# Substitutions in a nanobody against a molybdopterin dinucleotide-binding domain

A tryptophan on a β-strand was the landmark of this site, with a leucine two residues away and several charged side chains in the surrounding loops. The target was a molybdopterin dinucleotide-binding domain-containing protein from Gemmatimonadota, possibly represented here by a single domain. All structures and changes in binding described below were computed, and none was measured.

Target sequence: MSLASSPPLQVVGFWATRRGDAERGPLVRMRPDDAASRLMNEGDLVWVEGPRRQELATIALDPSLPRGGVAVRDIAGIAVSEIVRLVHPERERPRIPGRPA

Starting nanobody, numbered sequentially rather than by an antibody scheme: EVQLVESGGGLVQPGRSLTLSCAASGFTSSSSIAGWYRQAPGKQRELVAAITRTGPFDIDSVRGRFTISRDNAKNSIYLQMNSLRPEDTALYYCARIRPRTKKRPTGFYWGQGTQVTVSS

Predicted starting complex, target first:
């Protein structure tokens, strides 16, 4: 079922590029178990589907995050407490607010 | 090494059009996700349009005005910008997404950017 297969996540914080990071760009940190349950792996590219916009970002795993939470880097206009859904770009298109899927 | 070179920016009047181009070299991916981003002064860089296997996408703020396209033979992507507004003024970046390999994660390659200024 499409809605049940992509459980929502909540933005719990922001994350800055740290010393030693090999990549600079949009990134979502999430728990390993949250990623595994969505069939996602570290380094995967995903759509971050929010209430107002969609952004492409890569996944980084961080076991210190709360279950169901994500921390974001370099994603413009996203706010703490927003609900997002991660969408695999090879499997489905993200929804655009106010536009049919 | 991957290099991305944007071109086509400039100063234009509101309501006019521009086409941005981005040529890539050293890129070896057969599955190409690409995008255009922009960064206005004092703001974060934001996605403007992307093209994936499932087709082109644009964000709500440029809805219906910008169109991304790709020419695989030339290893190039384009952004057609119509009905330009002063709020579209920004440095526009081409991005190509390198697929994950055993040695490194998926990563973004960025160009140096091309300036678009929309002003009377």
């Amino acid at each position: 079922m499409s809605l049940a297969s992509s459980p929502p996540l909540q933005v719990v914080g922001f994350w800055a590029t740290r010393r030693g990071d090999a990549e600079r760009g949009p990134l979502v940190r999430m728990r390993p178990d949250d990623a595994a349950s969505r069939l996602m792996n570290e380094g995967d590219l995903v759509w971050v589907e929010g209430p107002r916009r969609q952004e492409l970002a890569t996944i980084a795993l961080d076991p210190s995050l709360p279950r169901g939470g994500v921390a974001v880097r370099d994603i413009a206009g996203i706010a703490v407490s927003e609900i997002v859904r991660l969408v695999h770009p090879e499997r489905e298109r993200p929804r655009i607010p106010g536009r049919p899927a | 090494e991957v290099q991305l070179v944007e071109s086509g920016g400039g100063l234009v009047q509101p309501g006019r059009s521009l086409t941005l181009s981005c040529a890539a070299s050293g890129f070896t991916s057969s599955s190409s996700i690409a995008g255009w981003y922009r960064q206005a002064p004092g703001k974060q860089r934001e996605l403007v349009a992307a093209i994936t296997r499932t087709g082109p996408f644009d964000i709500d703020s440029v809805r219906g005005r910008f169109t991304i396209s790709r020419d695989n033979a030339k290893n190039s992507i384009y952004l057609q910008m119509n009905s330009l507004r002063p709020e579209d003024t920004a440095l526009y970046y081409c991005a190509r997404i390198r697929p994950r390999t055993k040695k490194r994660p998926t990563g973004f390659y960025w160009g140096q950017g091309t300036q678009v200024t929309v002003s009377s």

In the starting model, the binder's L47, A50, T52 and F57 gathered around that tryptophan, target W47, while its I33, I97, T106 and F108 lay against the leucine, target L45. Each design was made from the best one so far, called the template, and compared with it.

## F to E at position 57

Changing F to E at position 57, in CDR2, left predicted affinity about the same. The phenylalanine had rested against target W47 and P94. Glutamate kept both contacts and added a salt bridge to target R93, while binder L47, T52 and I59 also gained contacts. These gains may only have offset the loss of aromatic surface, and the template was kept.

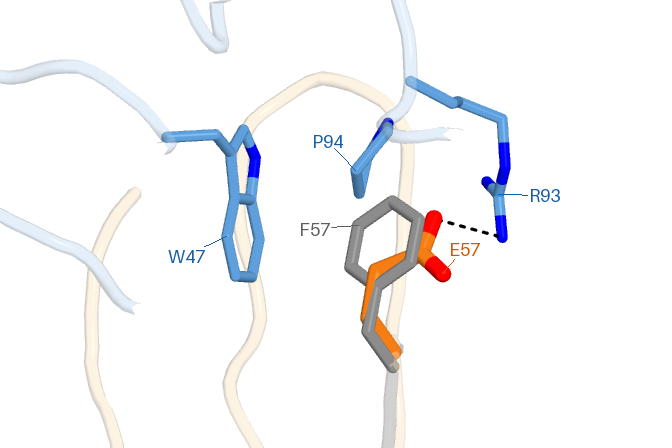
F to E at position 57, with the old side chain in gray, the new one in orange, and target W47, R93 and P94 in blue. These views use one predicted model apiece and draw its polar contacts as dashes; the text follows the consensus of the predictions, so the two can differ.

## I to W at position 33

With I to W at position 33, in CDR1, predicted affinity fell sharply. Isoleucine had fitted against target L45 and P89, whereas the new design could not be placed reliably on the target. The indole was probably too large for that space.

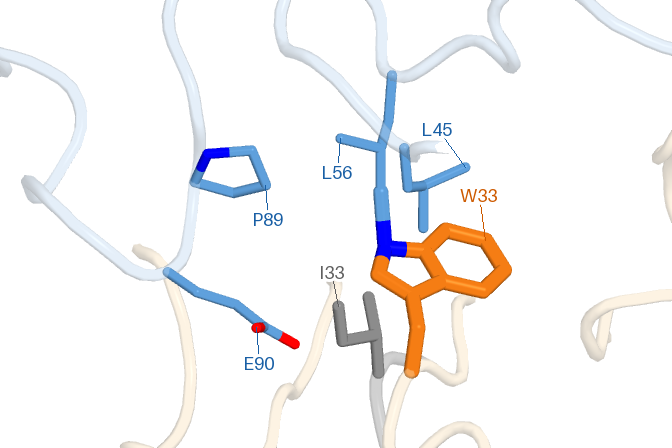
I to W at position 33, with target L45, L56, P89 and E90.

## G to R at position 55 and T to A at position 106

The design combining G to R at position 55 with T to A at position 106 came out ahead in the prediction and became the template. In CDR2, a glycine with no lasting contact gave way to an arginine near the like-charged target R93. In CDR3, threonine had hydrogen-bonded to the backbone of target G43 and touched L45 and T58, while alanine only grazed G43. Binder A50 also lost its packing against target W47, and binder R53 its salt bridge to target E90. These contacts did not explain the gain, and neither substitution could be credited alone.

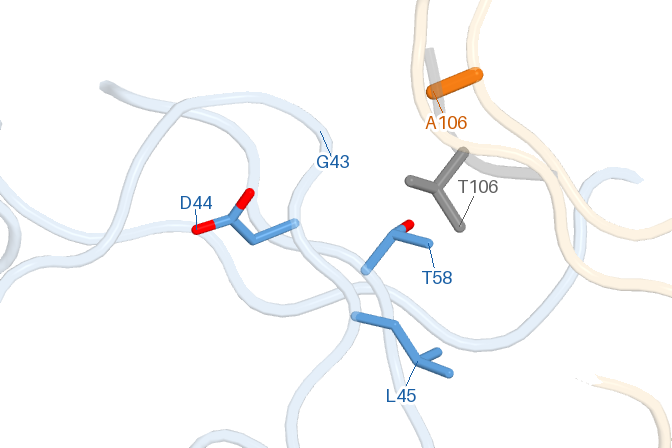
T to A at position 106, with target G43, D44, L45 and T58.

## R to N at position 100

Computed binding held roughly steady after R to N at position 100, in CDR3. The template's arginine only skimmed target E42 and G43. Asparagine lay against target G43 and D44 and hydrogen-bonded to D44 and the E42 backbone, but the binder also shifted. The added bonds brought no net benefit, so arginine stayed.

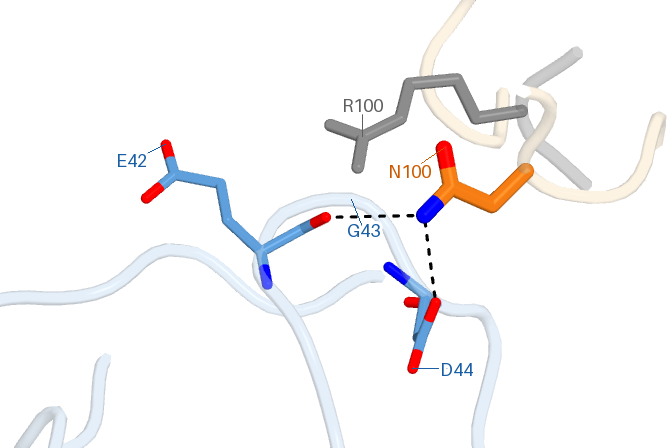
R to N at position 100 near target E42, G43 and D44, with the old binder overlaid on the new pose.

## F to Y at position 108

Substituting F to Y at position 108, in CDR3, was predicted to impair binding. Phenylalanine had nestled among target G25, P26, L45, L56, A57 and T58. Tyrosine still touched P26, L45 and T58, and formed hydrogen bonds to the backbone of L56 and A57. Accommodating the hydroxyl may have cost more in packing and desolvation than those bonds repaid.

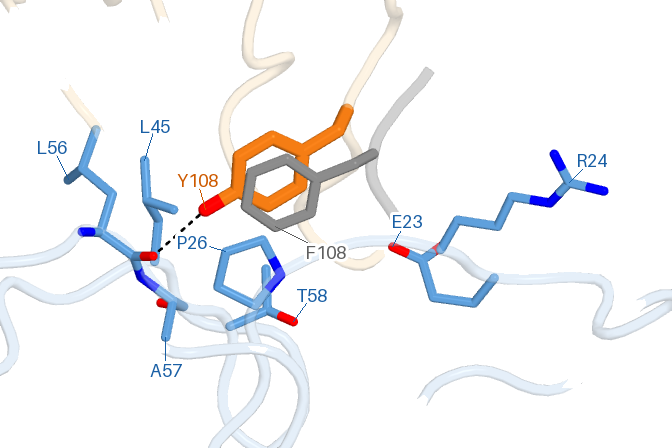
F to Y at position 108, with target residues including P26, L45, L56, A57 and T58.

## F to Y at position 57 and F to V at position 108

Together, F to Y at position 57 and F to V at position 108 sent computed binding far down. The template's rings had met target W47 and the patch around P26 and L45, respectively, and no dependable complex emerged after the change. This design alone could not show which substitution was responsible.

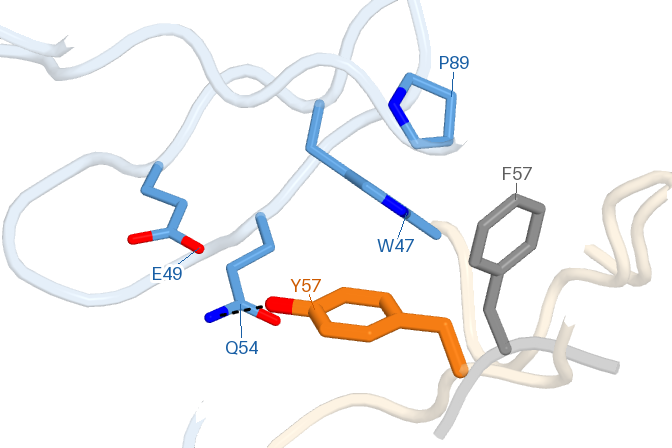
F to Y at position 57, with target W47, E49, Q54 and P89.

## F to I at position 108

The design with F to I at position 108 was predicted to bind far worse. Where the ring had spanned the target from G25 and P26 to T58, there was now no trustworthy pose to inspect. Isoleucine is hydrophobic too, which suggested that shape mattered here as well.

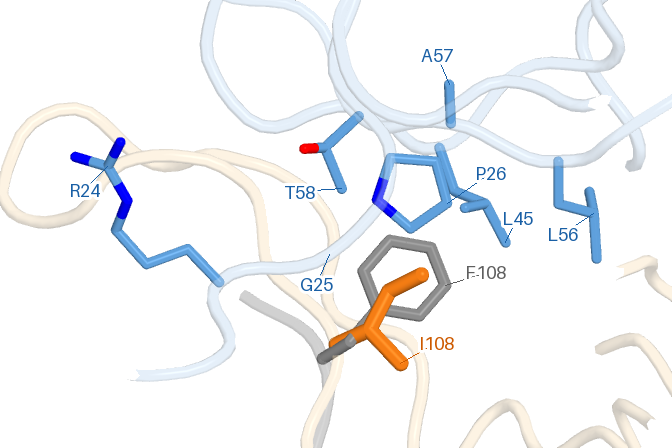
F to I at position 108, overlaid on the earlier pose beside target P26, L45, L56 and T58.

## A to W at position 50

Predicted affinity dropped steeply with A to W at position 50, in CDR2. Alanine had made only glancing contact with target W47 and L56, and with tryptophan the binder's placement became uncertain. A light contact need not mean spare room, and the large ring probably crowded the target's own tryptophan.

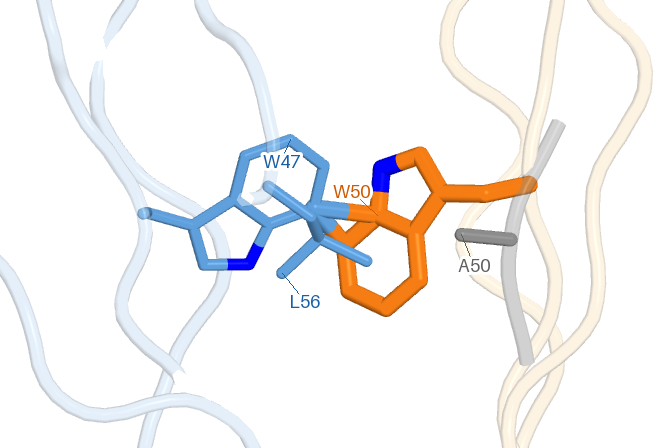
A to W at position 50, with target W47 and L56.

## F to L at position 108

F to L at position 108 came out far behind in the prediction. No credible binding arrangement replaced the ring's contacts around target P26, L45 and L56. Leucine branches farther from the backbone than isoleucine, so the branch point alone was unlikely to be the problem.

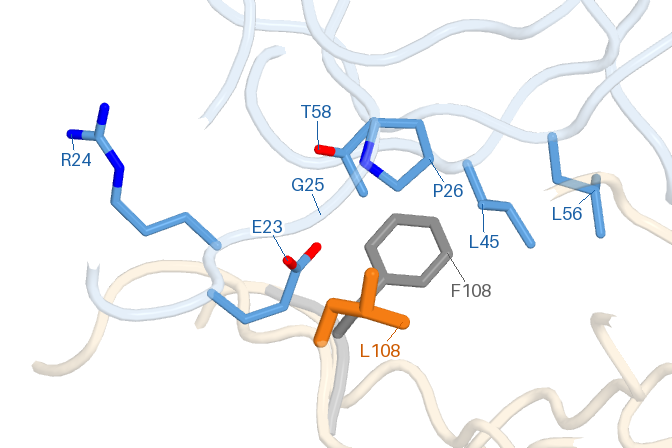
F to L at position 108, overlaid on the earlier pose beside target G25, P26, L45 and L56.

## F to M at position 108

Computed binding went down greatly with F to M at position 108. The model no longer settled on how the binder met the target. Methionine is flexible and can adapt to many nonpolar sites, but it apparently could not stand in for a flat, rigid ring against target P26 and L45.

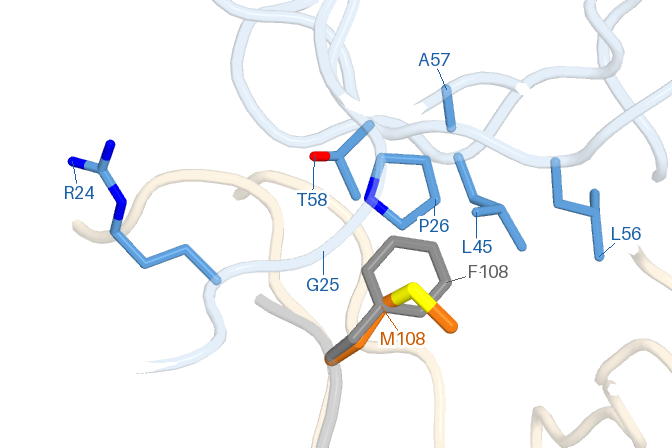
F to M at position 108, overlaid on the earlier pose beside target P26, L45, A57 and T58.

## R to K at position 55

R to K at position 55, in CDR2, made little difference to predicted affinity. Arginine had sat close to target R93, while lysine had no consistent partner. Removing that close approach of like charges gave no clear benefit, suggesting that it had cost little. The template kept its arginine.

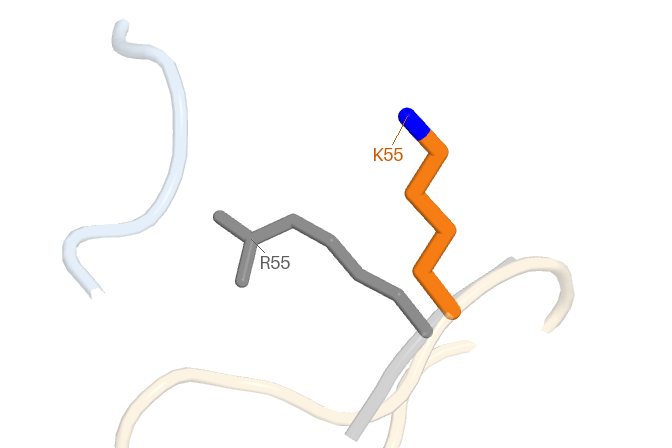
R to K at position 55, with the old binder overlaid on the new pose and no target residue near enough to draw.

## I to N at position 97

Changing I to N at position 97, in CDR3, was predicted to impair binding severely. Isoleucine had pressed against target L45, and the asparagine design had no well-defined pose. A polar amide was probably a poor partner for a leucine side chain, which offers no hydrogen bonds in exchange for displaced water.

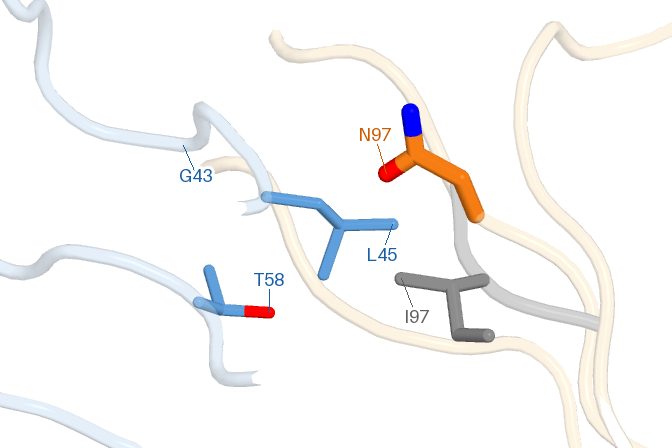
I to N at position 97, with target G43, L45 and T58.

## F to V at position 108

On its own, F to V at position 108 caused a large fall in predicted affinity. Valine presumably could not cover the ring's footprint across target P26, L45 and L56, and the complex was unresolved. This substitution was therefore enough for a loss like that of the earlier pair, leaving the effect of tyrosine at position 57 unknown.

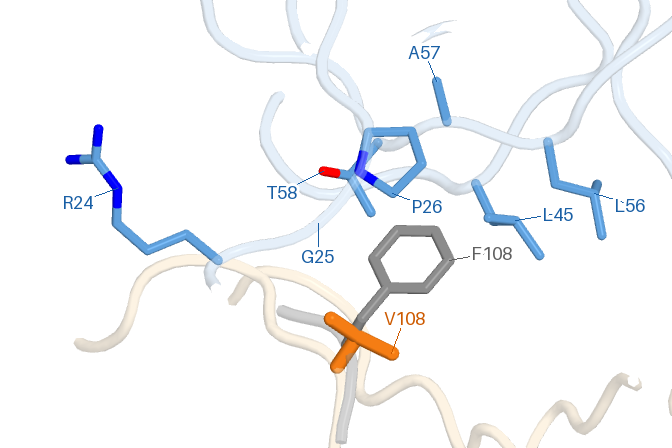
F to V at position 108, overlaid on the earlier pose beside target P26, L45, L56 and T58.

## F to V at position 57 and I to T at position 97

Pairing F to V at position 57 with I to T at position 97 gave a design predicted to bind much worse. The original residues had touched target W47 and L45, respectively, and their replacements could not be located with confidence. Losing nonpolar surface at both spots was a plausible cause, though their shares could not be separated.

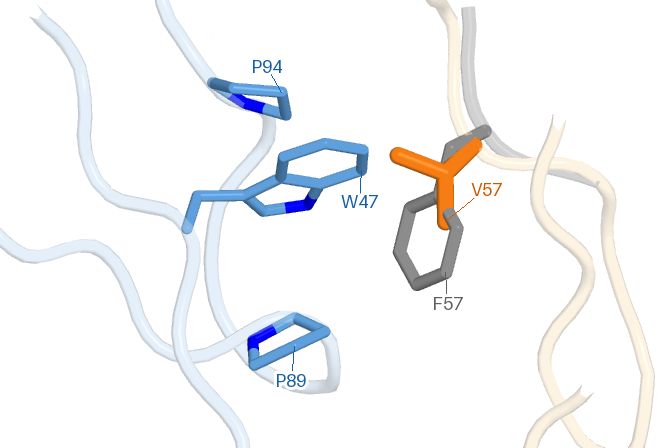
F to V at position 57, overlaid on the earlier pose beside target W47, P89 and P94.

## P to L at position 99

Predicted affinity rose with P to L at position 99, in CDR3, and this design became the template. Proline had made no stable contact, whereas leucine reached target L45. Binder A106 also came against L45 and binder R100 against target N41, although binder I33 lost touch with L45. The gain may have come from fuller cover of the target leucine, from freeing the loop of proline's constraint, or both.

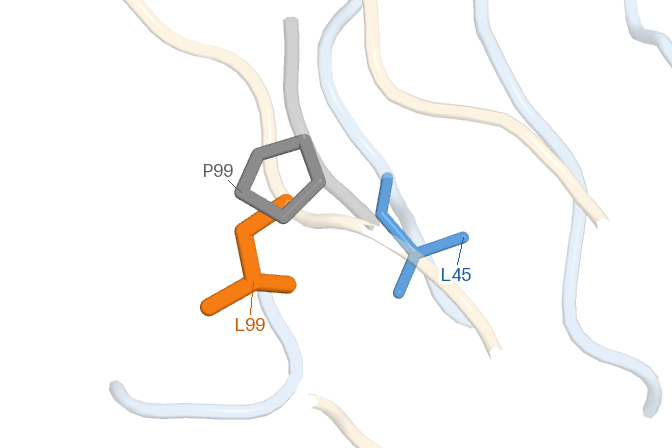
P to L at position 99 beside target L45, with the old binder overlaid on the new pose.

## I to V at position 33

I to V at position 33 came out behind in the prediction. In this template isoleucine touched target P89, while valine touched L45 instead. Binder R53 gained a backbone hydrogen bond to target E90, but binder F57, I59 and A106 lost contact with target P89, W47 and L45, respectively. Taken with the tryptophan result, this suggested a space closely matched to isoleucine.

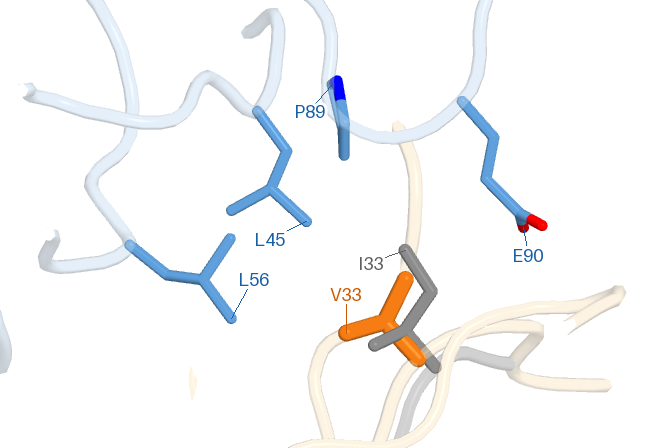
I to V at position 33, with target L45, L56, P89 and E90.

## G to K at position 107

Computed binding went up with G to K at position 107, in CDR3, and the substitution entered the template. Glycine had brushed target E23 and T58, and lysine made no persistent contact itself. Nearby, binder F108 gained contact with target G25, and binder W110 settled against target E23, moving its hydrogen bond from the backbone of R24 to that of E23. The benefit may thus have been indirect, through the shape of the loop.

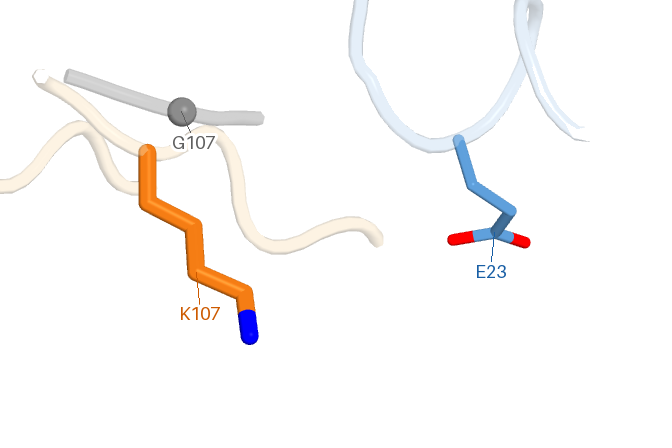
G to K at position 107, with target E23.

## I to T at position 59

The prediction was essentially level after I to T at position 59, in CDR2. Isoleucine had leaned on target W47 and Q54, and threonine held neither contact. A new hydrogen bond from binder Q44 to the backbone of target G77 may have compensated. The substitution was not carried forward.

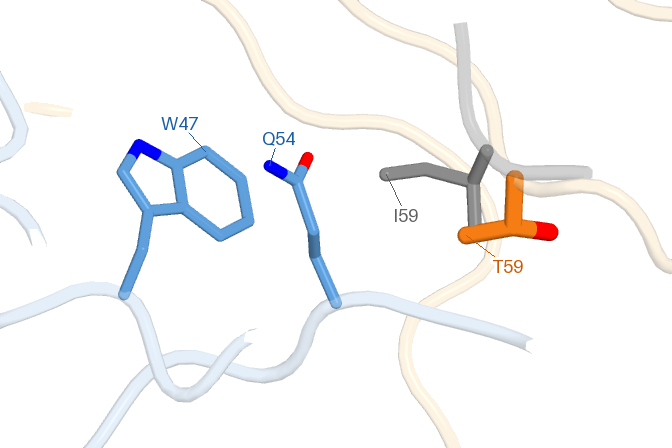
I to T at position 59, with target W47 and Q54.

## The final design and what the target favored

The best design carried G to R at position 55, P to L at position 99, T to A at position 106 and G to K at position 107. It was predicted to bind far better than the starting nanobody, with a confidently modelled interface.

Final sequence: EVQLVESGGGLVQPGRSLTLSCAASGFTSSSSIAGWYRQAPGKQRELVAAITRTRPFDIDSVRGRFTISRDNAKNSIYLQMNSLRPEDTALYYCARIRLRTKKRPAKFYWGQGTQVTVSS

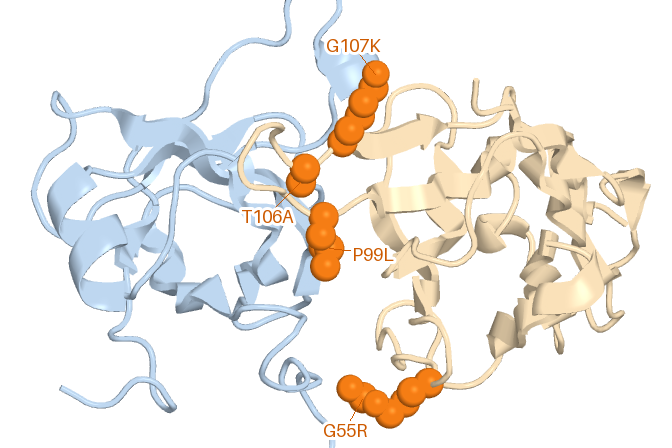
The whole final complex, with the target in pale blue, the binder in pale orange and the side chains that differ from the start as orange spheres.

Above all, the predictions favored hydrophobic cover around target L45. Binder position 108 called for phenylalanine, with tyrosine behind and every aliphatic replacement tried far behind. Isoleucine at 97 and leucine at 99 completed the cover, and isoleucine at 33, beside target P89, was preferred to both valine and tryptophan. Lysine was favored over glycine at 107, while arginine at 55 and alanine at 106 were supported only as a pair.

Target W47 was held by binder L47, F57 and I59. This side allowed more variation, tolerating glutamate at 57 or threonine at 59. The predictions argued against tryptophan at 33 or 50, asparagine at 97, and any trade of the phenylalanine at 108 for extra hydrogen bonds. New polar contacts from positions 57 and 100 brought no predicted gain, so preserving the close nonpolar fit came first.